# Mutating a helical minibinder against Mini-ribonuclease 3

An arginine stood out on the surface of Mini-ribonuclease 3 from Bacillota: it lay against aromatic rings from one helix of an 82-residue minibinder while pairing its charge with a glutamate from another. All structures and binding outcomes here were predicted by computer, not measured.

Target sequence: MEENIIKRDPKLMSPLQLAYIGDVVYELYVRSFLVETTDLNVNQLHKNAVKFVKAEAQAEVAKEIMDILSDEEVRIFKRGRNAKSGSIPKNAKLIDYKHATGFESLLGYLYILNRKERIDELFEIAKKFIKR

Starting binder: GKSEKEKAKELYKRFKKFLIALLKLAIEALQNNPDPDELRRFFKLQAKKFEKRLLRKVKEGDDDDDEEEKKEFLAEIRKAMQ

In silico complex, binder last:
């Protein structure tokens, strides 16, 4: 029931706070997928997890999912993408960092609203980039 | 082979428990209005430290319960956010 889901309103949270939650959520999804579908050893699992959660990889996923986002989801993504940050990671292009932050903000938003099925749908697209 | 895949599953299982606890702590931290960038960097650093420790334990075959170490990391995180 929707009223049980909305006890916390993520629209009042900052985009960067949402992005933190989304970062953790995406780590869980990527690592679960790698463990469940590959025979990677411990070192390979770690290296592949890092490879697929870094800003460049997330930016690729973000660009691919834009066509299937609702208007609400696009607004949340753009808030995160456009958020001002005190520092930019040295190893990432600004454009990739911004898209990754938008993507993570969207995932955090969906997680707080308990929209797990929607996160699963978006991750189906991300899997294509991880399998590649 | 098989033992390497089993080590990877063990690492993920232990790390997953920590990430879930870290997510709950992040929700609590939002009440204190911390700097979003500092919050994000701080938690990423703590997750990285915890994963490194787990990698050593798994490679060494250390089966010790991680719950006490997890509690210690989370307590340090809570203190740092105050």
């Amino acid at each position: 029931m929707e009223e049980n889901i909305i006890k916390r309103d993520p629209k009042l949270m900052s985009p960067l706070q949402l992005a933190y939650i989304g970062d953790v959520v995406y780590e869980l999804y990527v690592r679960s997928f790698l463990v469940e579908t590959t025979d990677l050893n411990v070192n390979q699992l770690h290296k592949n997890a890092v490879k697929f959660v870094k800003a460049e990889a997330q930016a690729e996923v973000a660009k691919e999912i834009m066509d299937i986002l609702s208007d609400e989801e696009v607004r949340i993504f753009k808030r995160g993408r456009n958020a001002k940050s005190g520092s930019i990671p040295k190893n990432a292009k600004l454009i990739d960092y911004k898209h990754a932050t938008g993507f993570e903000s969207l995932l955090g938003y969906l997680y707080i609203l308990n929209r797990k099925e929607r996160i699963d749908e978006l991750f189906e697209i991300a899997k294509k980039f991880i399998k590649r | 082979g098989k033992s390497e895949k089993e080590k990877a599953k063990e690492l993920y299982k232990r790390f997953k428990k920590f990430l879930i606890a870290l997510l709950k702590l992040a929700i609590e931290a939002l009440q204190n209005n911390p700097d979003p960038d500092e919050l994000r960097r701080f938690f990423k650093l703590q997750a990285k430290k915890f994963e490194k420790r787990l990698l050593r334990k798994v490679k060494e075959g250390d089966d010790d319960d991680d719950e006490e170490e997890k509690k210690e990391f989370l307590a340090e995180i809570r203190k740092a956010m105050q």

That arginine was target Arg31. Binder helix 1 ran along a largely hydrophobic strip of the target, including Tyr20, Val24, Leu28 and Val35, while helix 2 formed salt bridges with target Asp23, Arg31 and Glu104. Each variant was made from, and compared with, the best design so far. All mutations were in the binder.

## Leu11→Glu, Leu19→Arg, Asp37→Arg and Leu55→Phe

With these four mutations, the design was predicted to bind worse. Binder Leu11 and Leu55 had rested on target Val42, Leu19 had met target Glu27 and Leu28, and Asp37 had hydrogen-bonded to the target's Ser85–Gly86 loop. The variant could not be placed reliably, but putting charges where leucines had packed was a plausible cost.

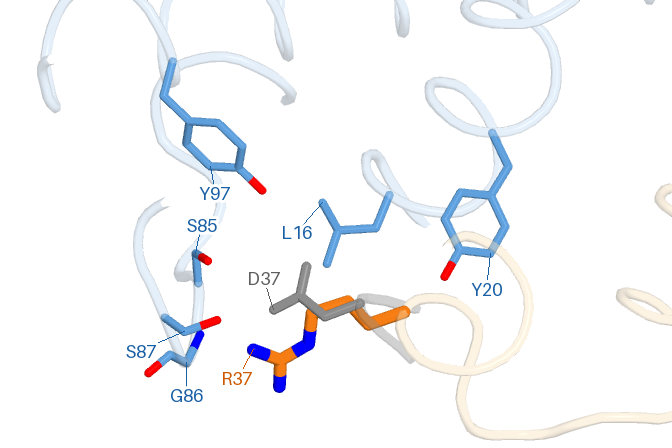
Asp37→Arg near target Ser85, Gly86 and Tyr97, with the old side chain gray, the new one orange and target residues blue. Here and below, any dashes link polar atoms that lie close in one sampled model; the text goes by what most predictions agree on, which may be fewer bonds.

## Leu22→Tyr, Leu23→His and Ala26→Asp

These helix 1 mutations worsened predicted binding. Binder Leu22 had lacked a steady partner, but Leu23 had nestled among target Ile21, Val24 and Tyr111, and Ala26 against target Tyr20. No dependable pose emerged; histidine and aspartate may have been too polar to bury there.

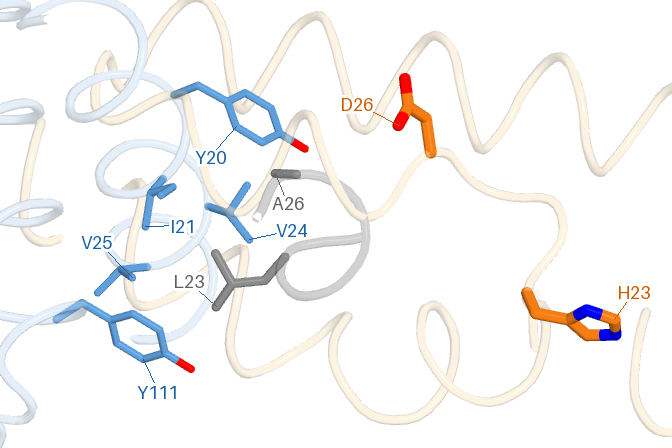
Leu23→His and Ala26→Asp laid onto the earlier pose, near target Tyr20, Val24 and Tyr111.

## Glu4→Met, Ala8→Phe, Pro36→Ser and Phe43→Met

This combination was predicted to bind worse. Binder Glu4 had touched target Asn41, loop residue Pro36 target Leu16, and Phe43 target Tyr20. The new contacts were uncertain. Ala8 had only grazed target Leu40, Val42 and their neighbours, yet the gap may have been too small for a ring.

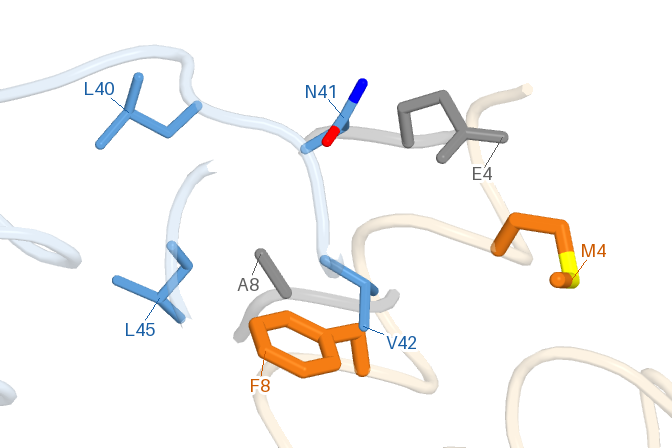
Ala8→Phe and Glu4→Met laid onto the earlier pose, near target Leu40, Asn41, Val42 and Leu45.

## Glu4→Thr, Ala8→Met and Arg40→Gln

Predicted binding was worse for this trio, and its position on the target was unresolved. Neutral glutamine could not reproduce the salt bridge from binder Arg40 to target Glu104, although the two mutations early in helix 1 may also have contributed.

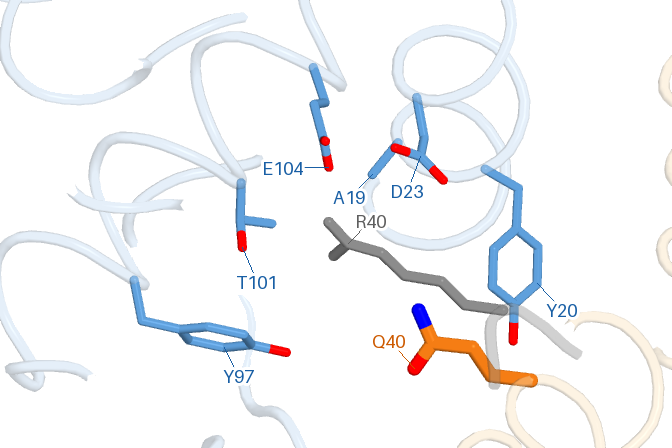
Arg40→Gln near target Asp23, Tyr97 and Glu104.

## Tyr12→Trp, Arg40→Lys and Glu51→Asp

These chemically conservative mutations gave a variant predicted to bind worse. Binder Tyr12 had lain against target Arg31, Ser32 and Val35, while Glu51 had engaged target Arg31 and His46. Without a trustworthy pose, one could only suspect geometry: a larger ring at 12 and shorter reach at 40 and 51.

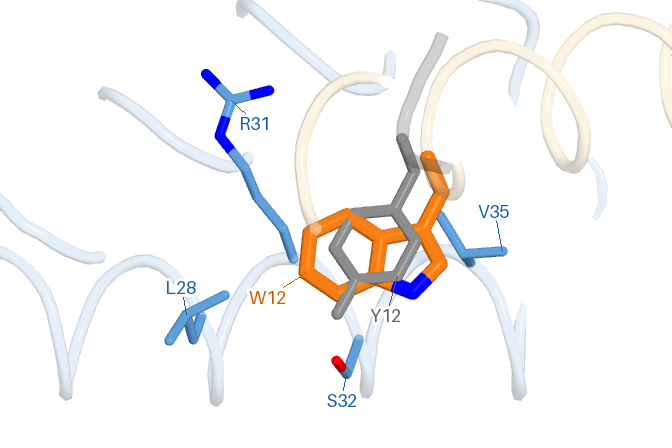
Tyr12→Trp near target Leu28, Arg31, Ser32 and Val35.

## Glu4→Phe, Tyr12→Gln, Phe43→Val and Lys59→Tyr

Together, these mutations were predicted to make binding worse. They removed the binder rings facing target Arg31 and Tyr20, along with the lysine that had hydrogen-bonded to target Asn43. Lost aromatic packing was one possible cause, but the modelled complex was too uncertain to tell.

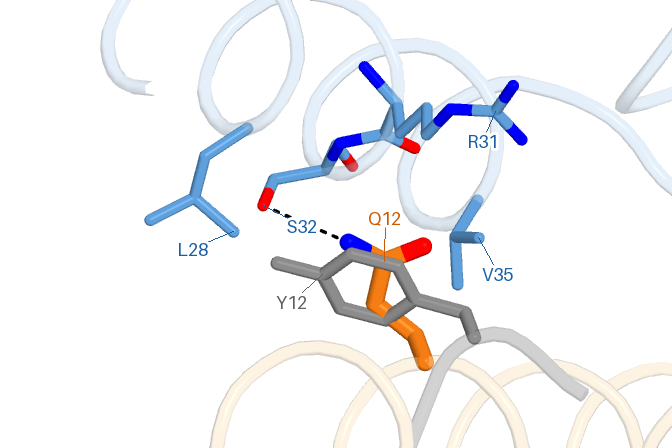
Tyr12→Gln near target Leu28, Arg31, Ser32 and Val35.

## Glu4→Leu, Pro34→Asn and Arg41→Lys

This set left predicted binding about the same and was not kept. Binder Leu4 still touched target Asn41, Lys41 preserved the hydrogen bond to target Ser87, and loop position 34 remained without a steady partner.

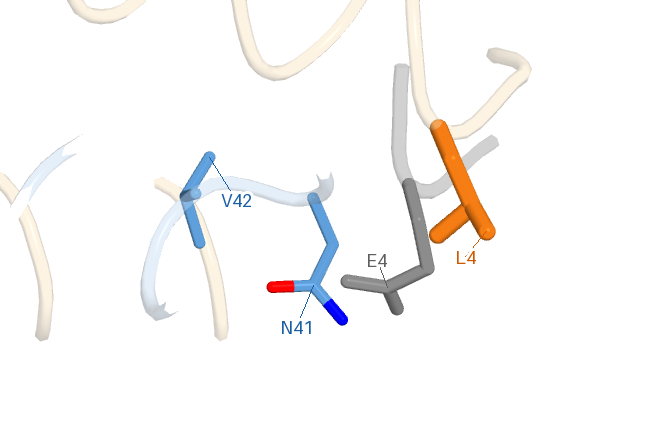
Glu4→Leu beside target Asn41 and Val42.

## Gln31→Asn

The Gln31→Asn variant was predicted to bind better and became the best design so far. In the loop after helix 1, the glutamine had made no lasting contact, whereas the shorter asparagine brushed target Lys7 and Arg8. Binder Leu23 also gained packing against target Val25. Such modest changes did not clearly explain the gain.

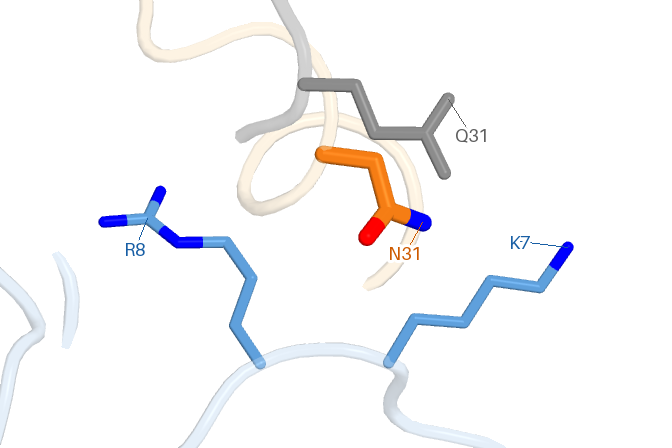
Gln31→Asn near target Lys7 and Arg8.

## Phe15→Ser, Leu19→Ile, Ile27→Phe and Phe43→Lys

These four made predicted binding far worse. Binder Phe15, Leu19 and Ile27 had contacted target Arg31, Leu28 and Ile6, respectively; Phe43 had no steady contact in that design. No convincing arrangement was found. Removing the ring at 15 while reshaping two other hydrophobic side chains may have unseated helix 1.

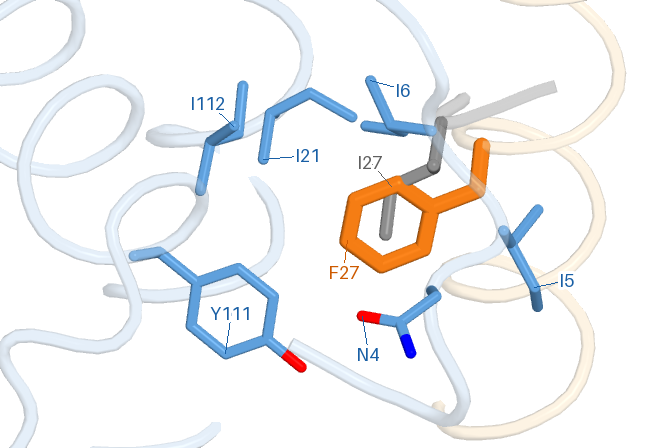
Ile27→Phe near target Ile6, Ile21, Tyr111 and Ile112.

## Leu23→Ile, Asp37→Glu, Lys44→Arg and Leu55→Met

This variant was predicted to bind far better, and all four mutations were carried forward. Binder Glu37, one methylene longer than aspartate, exchanged hydrogen bonds with target Ser85 and Gly86 for a hydrogen bond and packing with target Tyr97. Ile23 kept target Val24 and Tyr111 but lost Val25, Arg44 retained the salt bridge to target Asp23, and Met55 stayed against target Val42 and His46.

Elsewhere, binder Lys16, Ile27 and Arg40 gained packing, while Asn33 lost a hydrogen bond to target Gln17. Preserving chemistry while adjusting shape and reach probably improved the fit, but no single mutation could be credited.

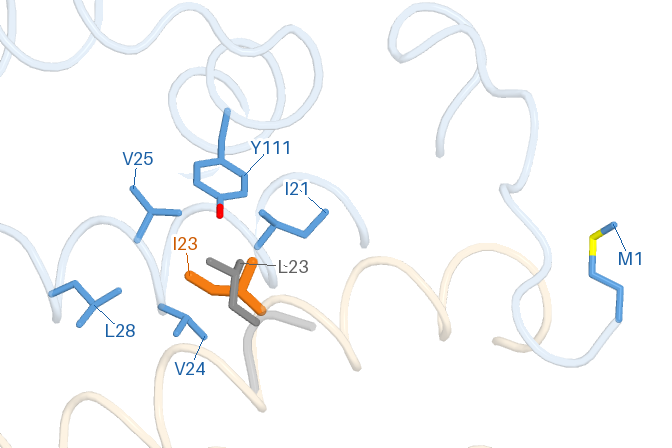
Leu23→Ile near target Ile21, Val24, Val25 and Tyr111.

## Glu51→Arg

Glu51→Arg, alone in helix 2, worsened predicted binding. The arginine still hydrogen-bonded to and touched target His46, but the salt bridge to target Arg31 gave way to two neighbouring positive charges. Repulsion was the likeliest explanation, though binder Glu37 also shifted its hydrogen bonding from target Tyr97 back to Ser85 and Gly86.

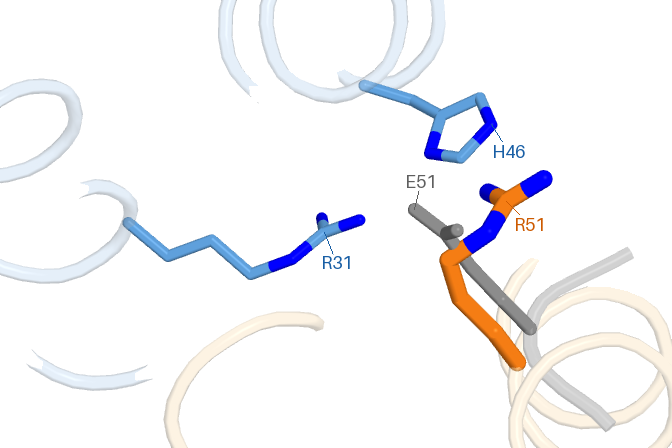
Glu51→Arg beside target Arg31 and His46.

## Tyr12→Phe, Ile27→Lys and Phe43→Gln

Better binding was predicted for this trio, which became the best design so far. Binder Phe12 kept contact with target Arg31, Ser32 and Val35, suggesting that the hydroxyl was dispensable. Gln43 still lay against target Tyr20, while Lys27 gave up packing with target Ile21 and Ile112 and merely skimmed Arg8 and Ile21.

The binder's loop also engaged: the backbones of Asn33 and Pro34 hydrogen-bonded to target Gln17 and Ser14, and Asp35 met target Leu16. The benefit may therefore have been indirect.

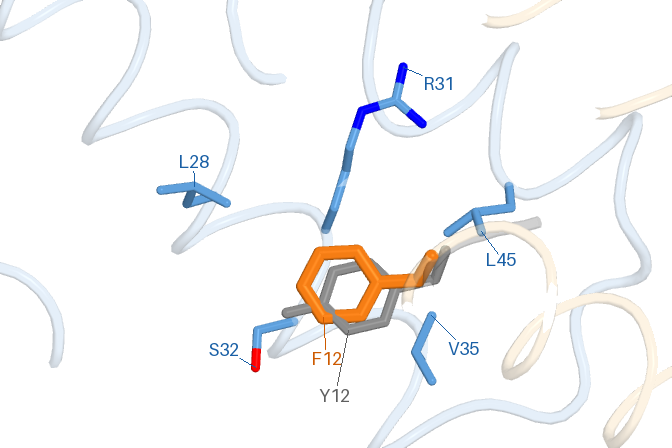
Tyr12→Phe near target Arg31, Ser32 and Val35.

## Lys16→Asp, Leu22→Ile, Lys27→Ile and Glu51→Val

The design bearing these mutations was predicted to bind far worse, with no reliable placement. Binder Lys16 and Leu22 had covered target Leu28 and Val24, and position 27 simply regained its earlier isoleucine. Valine at 51 could neither pair with target Arg31 nor hydrogen-bond to His46 through its side chain, probably accounting for part of the loss.

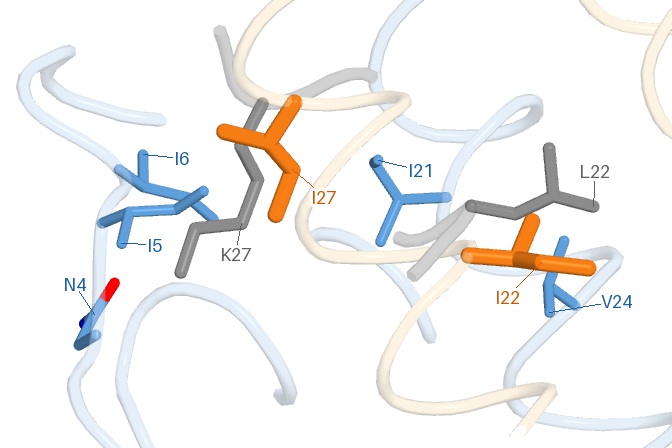
Lys27→Ile and Leu22→Ile near target Ile6, Ile21 and Val24.

## Pro34→Phe

With Pro34→Phe, the design was predicted to bind worse. The backbone hydrogen bond to target Ser14 disappeared, and the phenylalanine scarcely reached target Gln17, to which binder Leu30 and Asn33 lost their backbone bonds. Since asparagine had been tolerated here in an earlier combination, the bulky ring may have mattered more than losing proline.

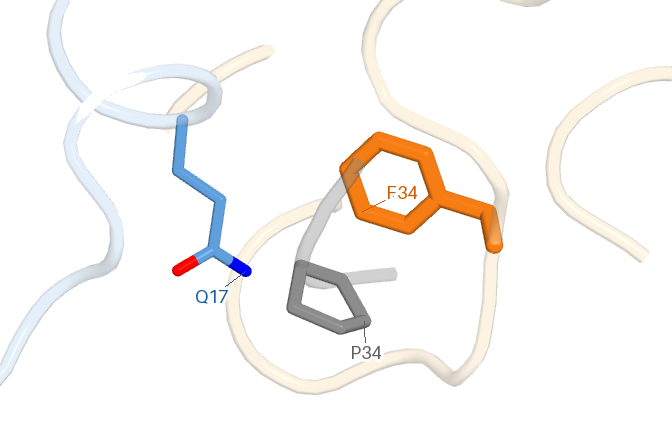
Pro34→Phe near target Gln17, with the old binder laid onto the new pose.

## Ile20→Asn, Asn32→Gly and Ala47→Met

Predicted binding became far worse with these three, and no clear pose remained. The old contacts offered little explanation: binder Ile20 had only grazed target Leu28, and the others had no steady target partner. The mutations may instead have disturbed the binder's own fold.

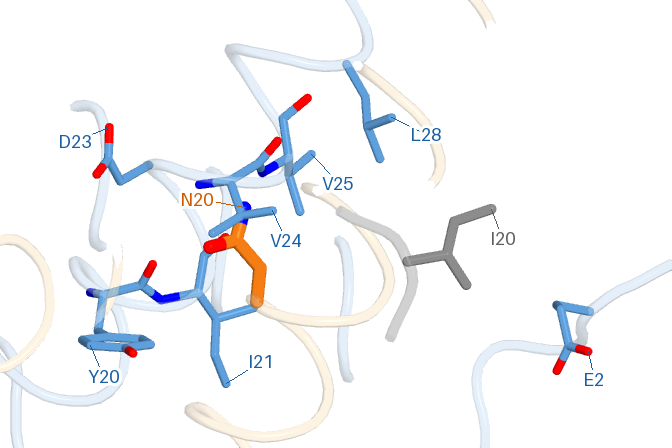
Ile20→Asn laid onto the earlier pose, near target Val24, Val25 and Leu28.

## Phe12→Asn, Ile23→Arg and Gln43→Met

This variant was predicted to bind worse, and its pose shifted. Binder Asn12 traded aromatic packing for hydrogen bonds to target Ser32 and Glu36. Arg23 left target Val24 and bonded to the target backbone at Tyr111 and Ile112, while Met43 moved from target Tyr20 to Ile21 and Val24. Binder Lys5 lost its salt bridge to target Asp39. The new polar contacts apparently did not repay what was lost.

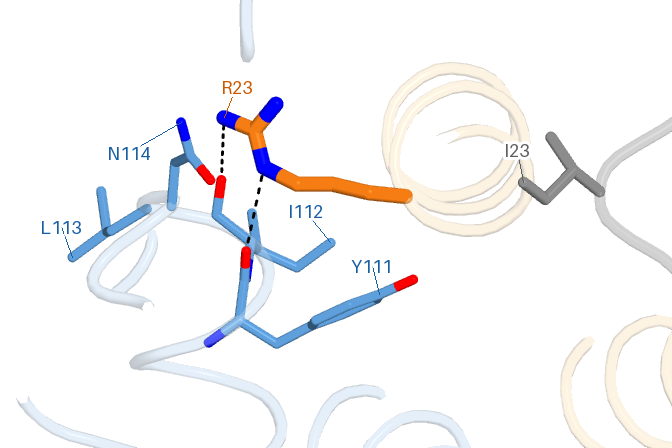
Ile23→Arg near target Tyr111, Ile112 and Asn114, with the old binder laid onto the new pose.

## What this target wants from a binder

The best design overall carried Tyr12→Phe, Leu23→Ile, Ile27→Lys, Gln31→Asn, Asp37→Glu, Phe43→Gln, Lys44→Arg and Leu55→Met. It was predicted to bind far better than the start, with a confidently modelled interface.

Final binder: GKSEKEKAKELFKRFKKFLIALIKLAKEALNNNPDPEELRRFQRLQAKKFEKRLMRKVKEGDDDDDEEEKKEFLAEIRKAMQ

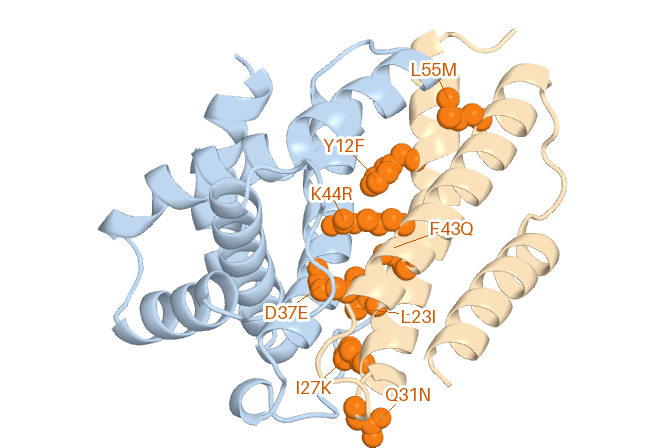
The final complex, with the target pale blue, the binder pale orange and side chains that differ from the start as orange spheres.

On binder helix 1, the predictions favored a hydrophobic face: phenylalanines at 12 and 15 against target Arg31, aliphatic residues at 19, 22 and 23 around target Val24, and alanine at 26 beside target Tyr20. In the loop, they favored Asn31 and a backbone able to hydrogen-bond to target Ser14 and Gln17.

On helix 2, they favored long, complementary polar side chains: Glu37 for target Tyr97, Arg40 and Arg44 for target Glu104 and Asp23, and Glu51 for target Arg31 and His46, with binder Met55 packed nearby. Position 43 did not need a ring.

The clearest things to avoid, each tested alone, were arginine at binder position 51 and phenylalanine at 34. More tentatively, because the mutations came in groups, the predictions disfavored polar or charged replacements at 11, 12, 15, 19, 23 and 26, and bulky ones at 8.